A tryptophan on a helix of the target, an integrase, is the landmark of this site. It shares that helix with a tyrosine, a leucine and a run of arginines and lysines, while nearby strands and loops offer a second surface of valine and leucine side chains. All structures and binding outcomes described here are computed predictions, and none has been measured.

The target sequence is: MGDVGDDYRMWREELKRRKEERHSINREKLKQIDIPYSIDNNGTVHFNTPKGKVLFYPSVNKYQHKKIVKLGSLESAINFAKSLGAK

The starting design, a minibinder of 79 residues, is: SSEKEKYAIMMGLIMRLIERYKADLREAQNNNGDADEFNAIDAKYAAQLKAIFAKYGLKPDEEAKLVMDEVLEQRAAEQ

The predicted pose of the binder on its target:
């Protein structure tokens, strides 16, 4: 594979590295969560609040409350859950 | 040279799809789209990415997932 092929391979490896890095970051952040949570068999993080559950999807950095989906980090999901009364 | 041109064309197609995927995700989020709307957007771009990767002899499911996961992560980091 020529110069362009090497560039594609490097780009692909960078995407893999970024994916592994964000999984590692999210695993570390889970250890530091300061509100109650649970993790289901699919790896989804559940935050209970007086106003309903907030679900965080760590592989794609999305969170959901009722039928509303938002793109965001674990921190954004935690902050949102706190705004709904999670403690 | 032919292999070089092939991968350059593929990269151009992929980068154009990435921009359209980001735009559709942005629109759905701005309109408070539900999970069904986001699933439909994901399915649309997964199919198109897989078709391109397969055309260029790459593993379509693996490559498309890697690209889509990165797009979703970049969008999340912007929040």
């Amino acid at each position: 594979m020529g110069d362009v092929g090497d560039d594609y391979r490097m780009w692909r490896e960078e995407l893999k590295r970024r994916k592994e890095e964000r999984h590692s970051i999210n695993r570390e952040k889970l250890k530091q969560i300061d509100i109650p949570y649970s993790i289901d068999n699919n790896g989804t993080v559940h935050f209970n609040t007086p106003k309903g559950k907030v679900l965080f999807y760590p592989s794609v950095n999305k969170y959901q409350h009722k039928k509303i989906v938002k793109l965001g980090s674990l921190e954004s999901a935690i902050n949102f859950a706190k705004s709904l009364g999670a403690k | 040279s032919s292999e070089k041109e092939k991968y350059a064309i593929m990269m151009g197609l992929i980068m154009r799809l990435i921009e359209r995927y980001k735009a559709d995700l942005r629109e759905a989020q701005n309109n408070n789209g539900d999970a069904d709307e986001f699933n439909a957007i994901d399915a649309k771009y997964a199919a198109q990415l897989k078709a391109i990767f397969a055309k260029y002899g790459l593993k379509p499911d693996e490559e498309a997932k890697l690209v889509m996961d990165e797009v979703l992560e970049q969008r999340a980091a912007e929040q």

The binder's first helix lies against the target's Val4, Tyr8 and Trp11, and its second helix reaches target Val69. Its third helix follows the target's basic stretch from Arg12 to Arg22 and ends beside Val60, Asn61 and Leu71. The starting design serves as the running best until a variant outranks it.

The first design changes glutamine 74 to serine in the binder's third helix. What this produces is essentially unaltered predicted binding. Glutamine only grazes target Arg18, and the shorter serine does the same, so there appears to be little to gain or lose. Gln74 stays.

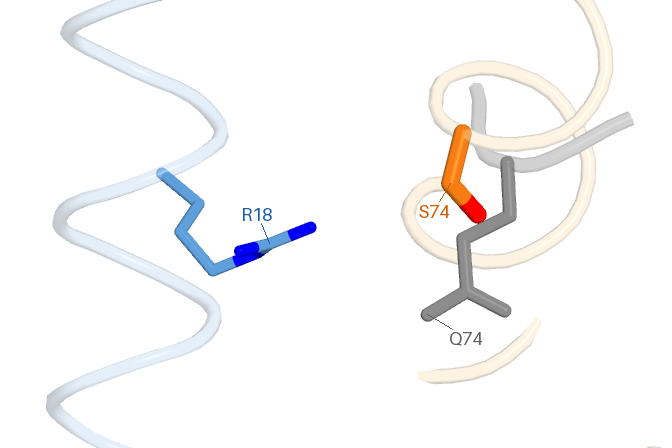
Binder glutamine 74 (gray) to serine (orange), with target Arg18 in blue. Only one of the repeated predictions is pictured each time, with dashes for its possible hydrogen bonds; the text goes by what most predictions agree on, which may be fewer bonds.

Computationally, the binder carrying leucine 58 to phenylalanine binds comparably to the running best. This residue sits in the loop before the third helix and rests against target Tyr8 in both versions. Either hydrophobic side chain seems adequate company for the tyrosine ring, and leucine is retained.

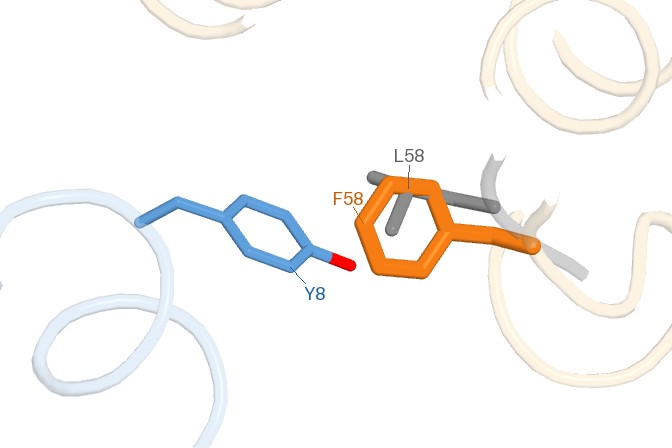
Binder leucine 58 to phenylalanine, beside target Tyr8.

For this binder, glutamate 73 to alanine in the third helix is predicted to help binding greatly. Glutamate lies against target Arg22, forms a salt bridge with it and hydrogen-bonds to target Asn61; alanine keeps only the packing with Arg22. Elsewhere, binder Asp36 gains a salt bridge to target Lys67, while binder Asp42 loses one to target Lys62. Perhaps fitting a long, charged side chain here and stripping away its water costs more than its polar bonds repay. The design with Ala73 becomes the running best.

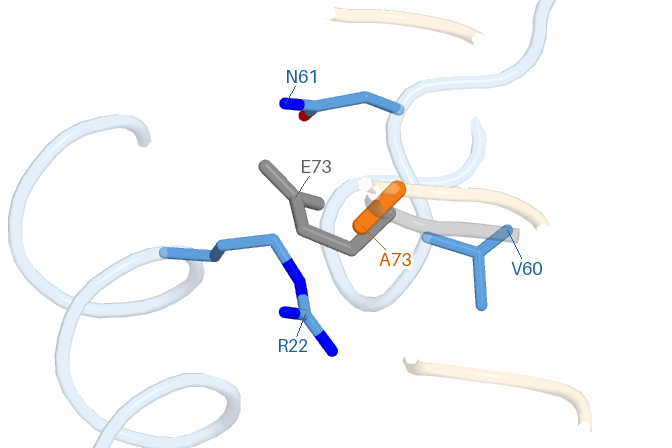
Binder glutamate 73 to alanine, with target Arg22, Val60 and Asn61.

Applied to this binder, leucine 72 to tryptophan, also in the third helix, is predicted to be highly detrimental to binding. Leucine nestles against target Val60 and Leu71. Tryptophan touches both and extends to target Lys62 and Val69, but binder Ala76 loses contact with target Gly72. The bulky ring may prop the end of the helix out of position, so touching more residues need not mean a better fit. Leu72 stays.

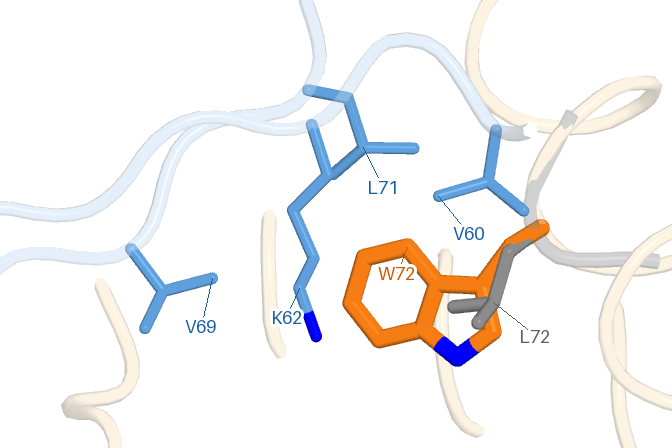
Binder leucine 72 to tryptophan, with target Val60, Lys62, Val69 and Leu71.

A turn further along, it seems from the prediction that the alanine 76 to isoleucine variant binds far less strongly than the running best. Alanine sits against target Asn61, Leu71 and Gly72, and isoleucine loses the Leu71 contact. New contacts elsewhere do not compensate: binder Tyr7 meets target Gly5, binder Ala8 meets target Val4, and binder Gln29 hydrogen-bonds to the backbone of target Leu71. The helix probably approaches too closely here for a branched side chain, and Ala76 is kept.

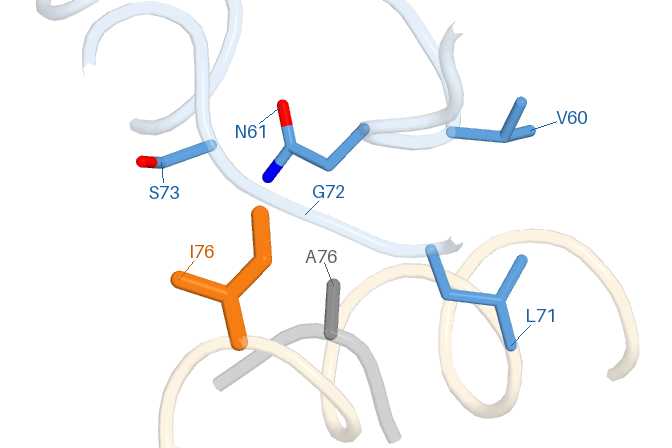
Binder alanine 76 to isoleucine, with target Val60, Asn61, Leu71, Gly72 and Ser73.

What glutamine 74 to methionine produces in the model is binding much like that of the running best. Methionine, like glutamine and serine, merely brushes target Arg18, suggesting that a more hydrophobic side chain finds little to cover from this position. The change is not carried forward.

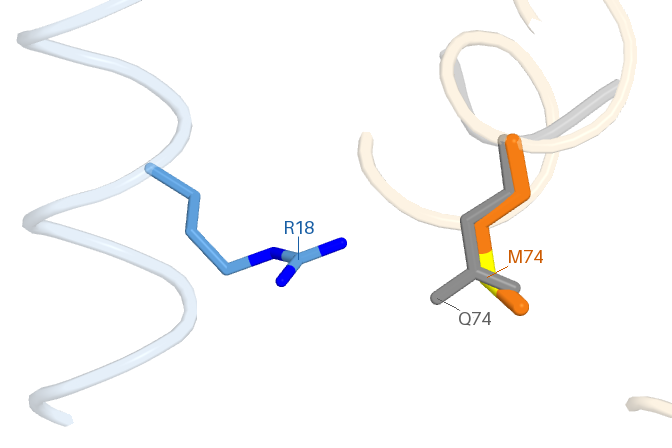
Binder glutamine 74 to methionine, beside target Arg18.

Computationally, the binder carrying tyrosine 7 to glutamate in its first helix binds more favorably than the running best. Tyrosine leans on target Asp3 and Val4. Glutamate instead lies against target Gly5, Asp7 and Tyr8, hydrogen-bonding to the backbone of Asp7 and Tyr8. Backbone NH groups at the start of a helix often lack partners, and a carboxylate suits them well. This capping plausibly outweighs the nearby negative charge of target Asp7. Glu7 joins Ala73 in the running best.

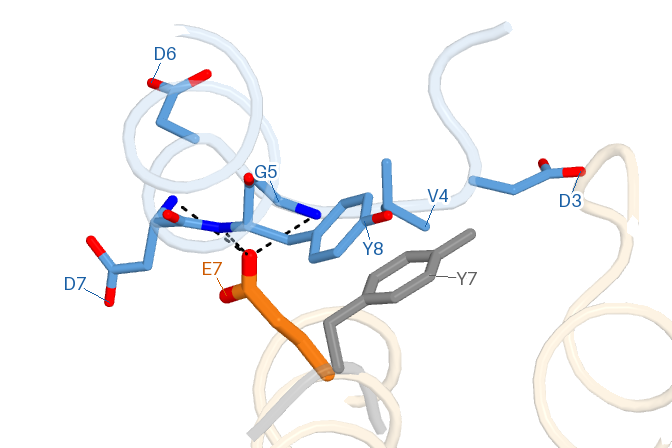
Binder tyrosine 7 to glutamate, with the target stretch from Asp3 to Tyr8.

For this binder, glutamate 3 to histidine, early in the first helix, is predicted to be binding-neutral. Histidine replaces a like-charge approach to target Asp3 with a packing contact, and binder Lys6 gains a salt bridge to that aspartate. These seemingly favorable contacts do not explain the flat result. Glu3 remains.

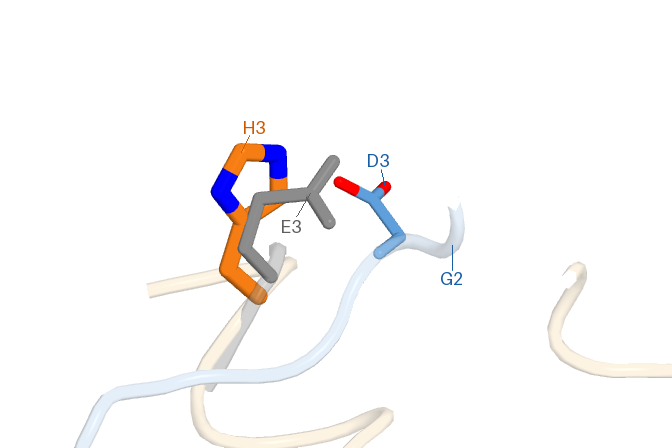
Binder glutamate 3 to histidine, with target Gly2 and Asp3.

Applied to the binder that now carries Glu7, leucine 72 to tryptophan is predicted to weaken binding severely. The ring keeps target Leu71 and reaches target Lys62 and Val69, but gives up leucine's contact with target Val60, while binder Ala76 parts from target Asn61. Both tryptophan designs disturb Ala76, which supports the inference that the ring is too large for this spot. Leucine is again retained.

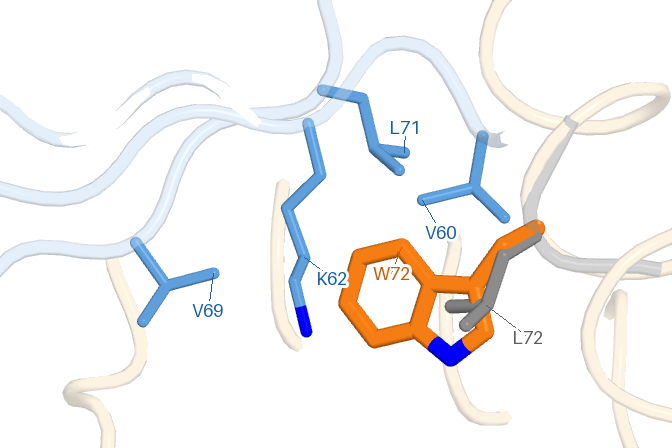
Binder leucine 72 to tryptophan, among target Val60, Lys62, Val69 and Leu71.

It seems that the arginine 75 to valine variant, altered near the end of the third helix, binds more strongly in the model than the running best. Both side chains touch target Leu71. With valine, binder Gln29 also hydrogen-bonds to the backbone of that leucine, and binder Ala73 meets target Val60. A compact nonpolar residue probably suits the leucine better than a long, charged one and lets its neighbors settle. Val75 is carried forward with Glu7 and Ala73.

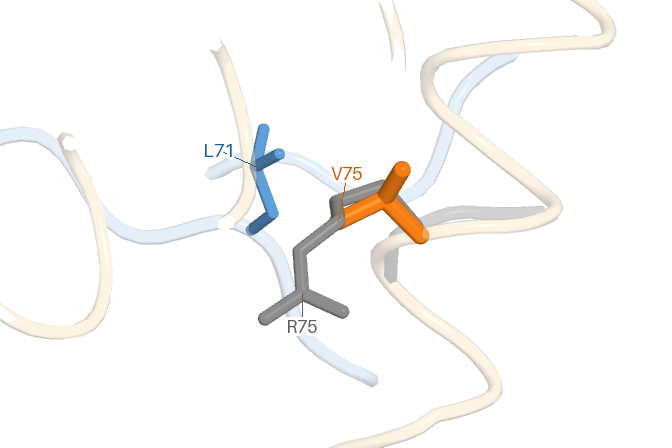
Binder arginine 75 to valine, beside target Leu71.

In the first helix, lysine 4 to isoleucine produces no appreciable shift in predicted binding. Lysine forms a salt bridge with target Asp3 and touches target Val4, whereas isoleucine makes no lasting contact with the target. Those interactions near the tip of the target chain appear to be worth little. The running best keeps Lys4.

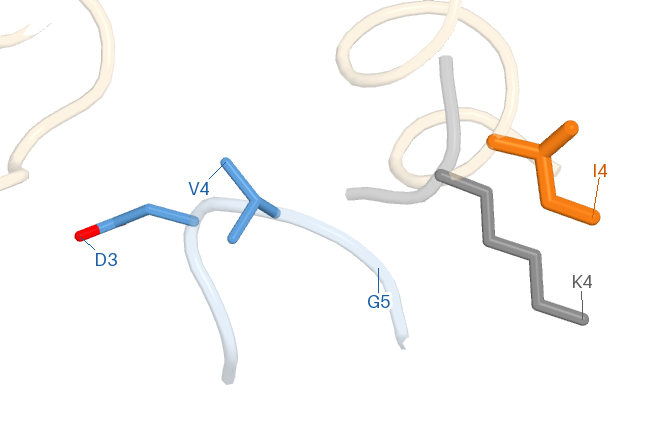
Binder lysine 4 to isoleucine, with target Asp3, Val4 and Gly5.

The binder carrying methionine 11 to valine, further along the same helix, is computed to bind on a par with the running best. Methionine spans target Tyr8 and Trp11. The shorter valine only skims Tyr8, and binder Glu63 also stops packing against that tyrosine. The contacts do not show why these losses are tolerated. Met11 stays.

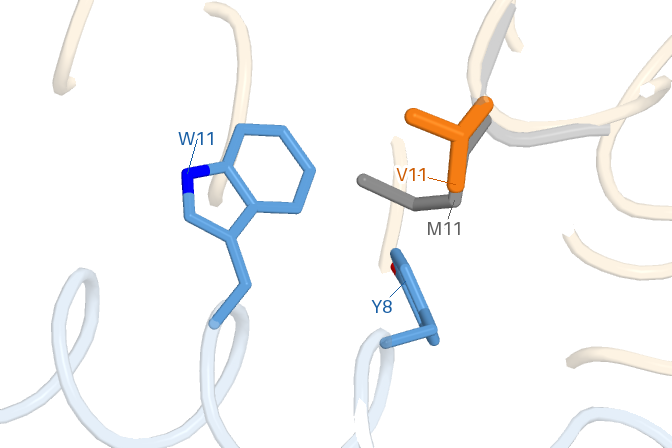
Binder methionine 11 to valine, with target Tyr8 and Trp11.

For this binder, phenylalanine 38 to isoleucine in the second helix neither helps nor hinders predicted binding. Phenylalanine covers target Val69 and Leu71, while isoleucine reaches only Val69. Binder Gln29 and Gly33 gain hydrogen bonds to that valine's backbone, and Gln29 meets target Lys70. In exchange, binder Asn32 loses its hydrogen bond to target Lys70, and binder Asp34 and Ala73 lose their packing with target Lys67 and Val60, respectively. Gains and losses may cancel, and Phe38 is kept.

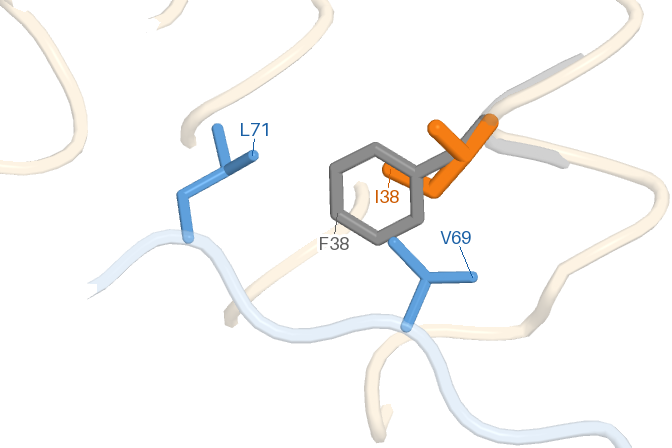
Binder phenylalanine 38 to isoleucine, with target Val69 and Leu71.

Applied to the loop after the binder's first helix, asparagine 32 to histidine is predicted to be neutral for binding. Each side chain can accept a hydrogen bond and each makes one with target Lys70, so histidine apparently does the same job. Asn32 remains.

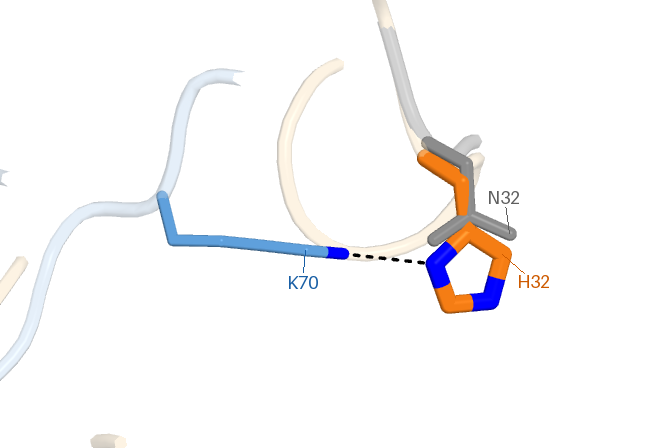
Binder asparagine 32 to histidine, beside target Lys70.

It seems that the leucine 66 to glutamate variant, as modelled, binds about as strongly as the running best. From the third helix, leucine lies across target Arg12, Leu15 and Lys16. Of these, glutamate keeps only Arg12, but it adds a salt bridge to target Lys19, against which binder Asp69 now packs. On this basic surface, charge pairing may make up for lost hydrophobic contact. Leu66 stays.

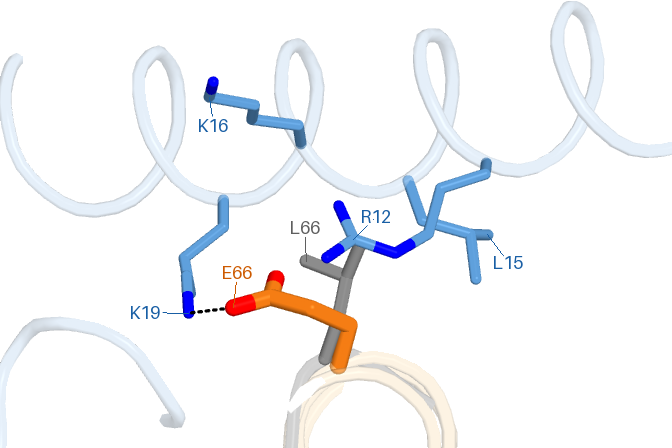
Binder leucine 66 to glutamate, with target Arg12, Leu15, Lys16 and Lys19.

What phenylalanine 38 to tryptophan produces is roughly unchanged computed binding. The larger ring still covers target Val69 and Leu71. Binder Gln29 gains contact with target Lys70, while binder Leu25, Asp34 and Ala76 lose touch with target Leu71, Lys67 and Gly72, respectively. Together with the isoleucine design, this suggests that position 38 accepts hydrophobic residues of quite different sizes. Phenylalanine is retained.

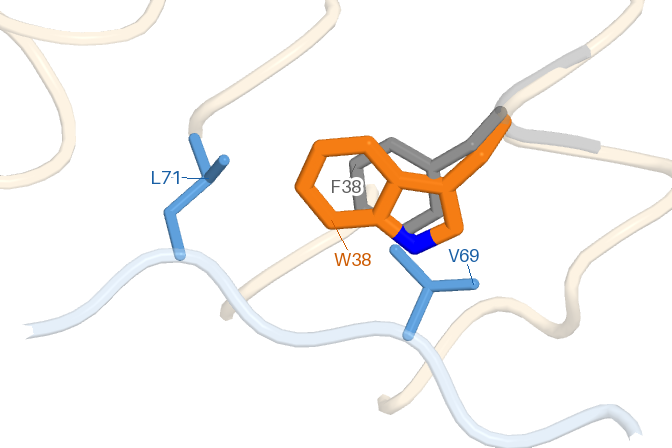
Binder phenylalanine 38 to tryptophan, with target Val69 and Leu71.

Computationally, the binder carrying glutamate 63 to aspartate, early in the third helix, binds comparably to the running best. Aspartate preserves the hydrogen bond to target Tyr8 and the salt bridge to target Arg12. Glutamate's packing against the tyrosine is lost, as is the contact of binder Ala73 with target Val60, apparently at little cost. Glu63 stays.

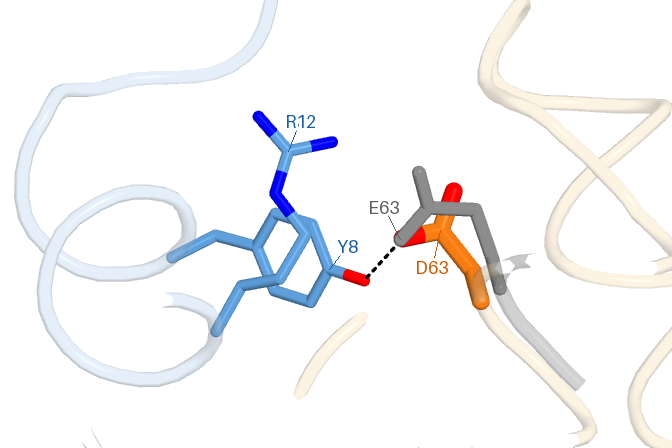
Binder glutamate 63 to aspartate, with target Tyr8 and Arg12.

For this binder, glutamate 70 to aspartate, midway along the third helix, is expected to be binding-neutral. Both acids touch target Leu15 and form salt bridges with target Arg18 and Arg22. Aspartate no longer packs against Arg18, and binder Glu7 loses its packing with target Tyr8. The flexible arginines can probably accommodate either length of acid. Glu70 is kept.

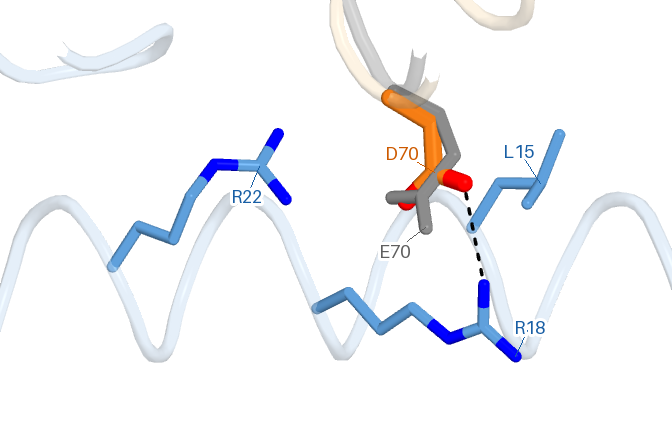
Binder glutamate 70 to aspartate, with target Leu15, Arg18 and Arg22.

Applied to this binder, glutamate 63 to asparagine is predicted to leave binding about where it is. The neutral amide keeps the hydrogen bond to target Tyr8 and replaces the salt bridge to target Arg12 with a hydrogen bond. Neither this position nor binder Glu7 now packs against Tyr8, and binder Ala73 loses target Val60. Since glutamate, aspartate and asparagine fare alike, the charge seems dispensable here. The change is not adopted.

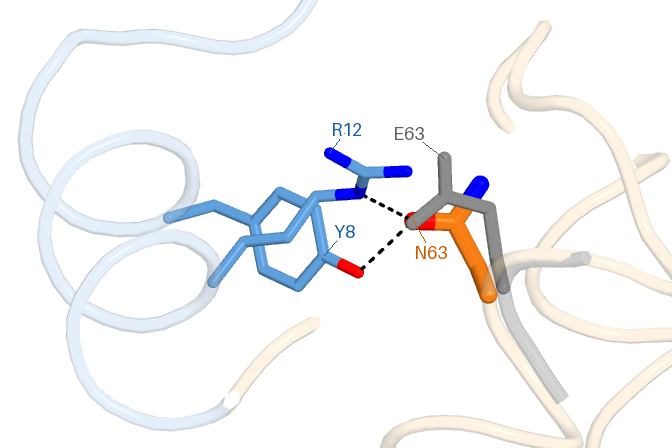
Binder glutamate 63 to asparagine, with target Tyr8 and Arg12.

The best design overall combines tyrosine 7 to glutamate, glutamate 73 to alanine and arginine 75 to valine. It is predicted to bind far better than the starting design, and its interface is modelled with confidence.

Its sequence is: SSEKEKEAIMMGLIMRLIERYKADLREAQNNNGDADEFNAIDAKYAAQLKAIFAKYGLKPDEEAKLVMDEVLAQVAAEQ

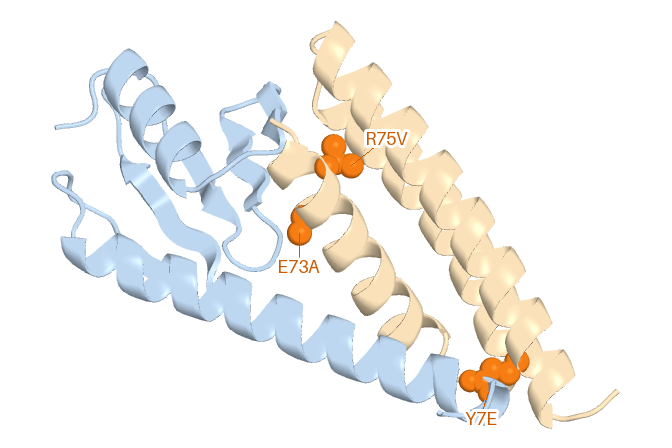
The whole final complex, with the target in pale blue, the binder in pale orange and the changed side chains Glu7, Ala73 and Val75 as orange spheres.

The predictions favor a binder that covers both the target's helix and its neighboring strands. At the start of that helix, they favor glutamate at binder position 7, within hydrogen-bonding reach of the backbone. Target Tyr8 and Trp11 are covered by the binder's hydrophobic Met10, Met11, Ile14, Met15, Ile18, Phe53, Leu58 and Val67, although only positions 11 and 58 are varied, each with little effect. Binder Asp69 and Glu70 pair with target Lys19, Arg18 and Arg22, and either acid serves at position 70. There is also latitude for an acid or asparagine at binder position 63, leucine or glutamate at 66, and different hydrophobic residues at 38, while the changes tried at 3, 4, 32 and 74 make little difference.

Predicted binding is most sensitive where the binder's third helix meets target Arg22, Val60, Asn61, Leu71 and Gly72. Here the predictions argue against tryptophan at binder position 72, isoleucine at 76, glutamate at 73 and arginine at 75, even where these offer wider contact or a salt bridge. They favor nonpolar side chains of modest size that fit closely: leucine at 72, valine at 75, and alanine at both 73 and 76.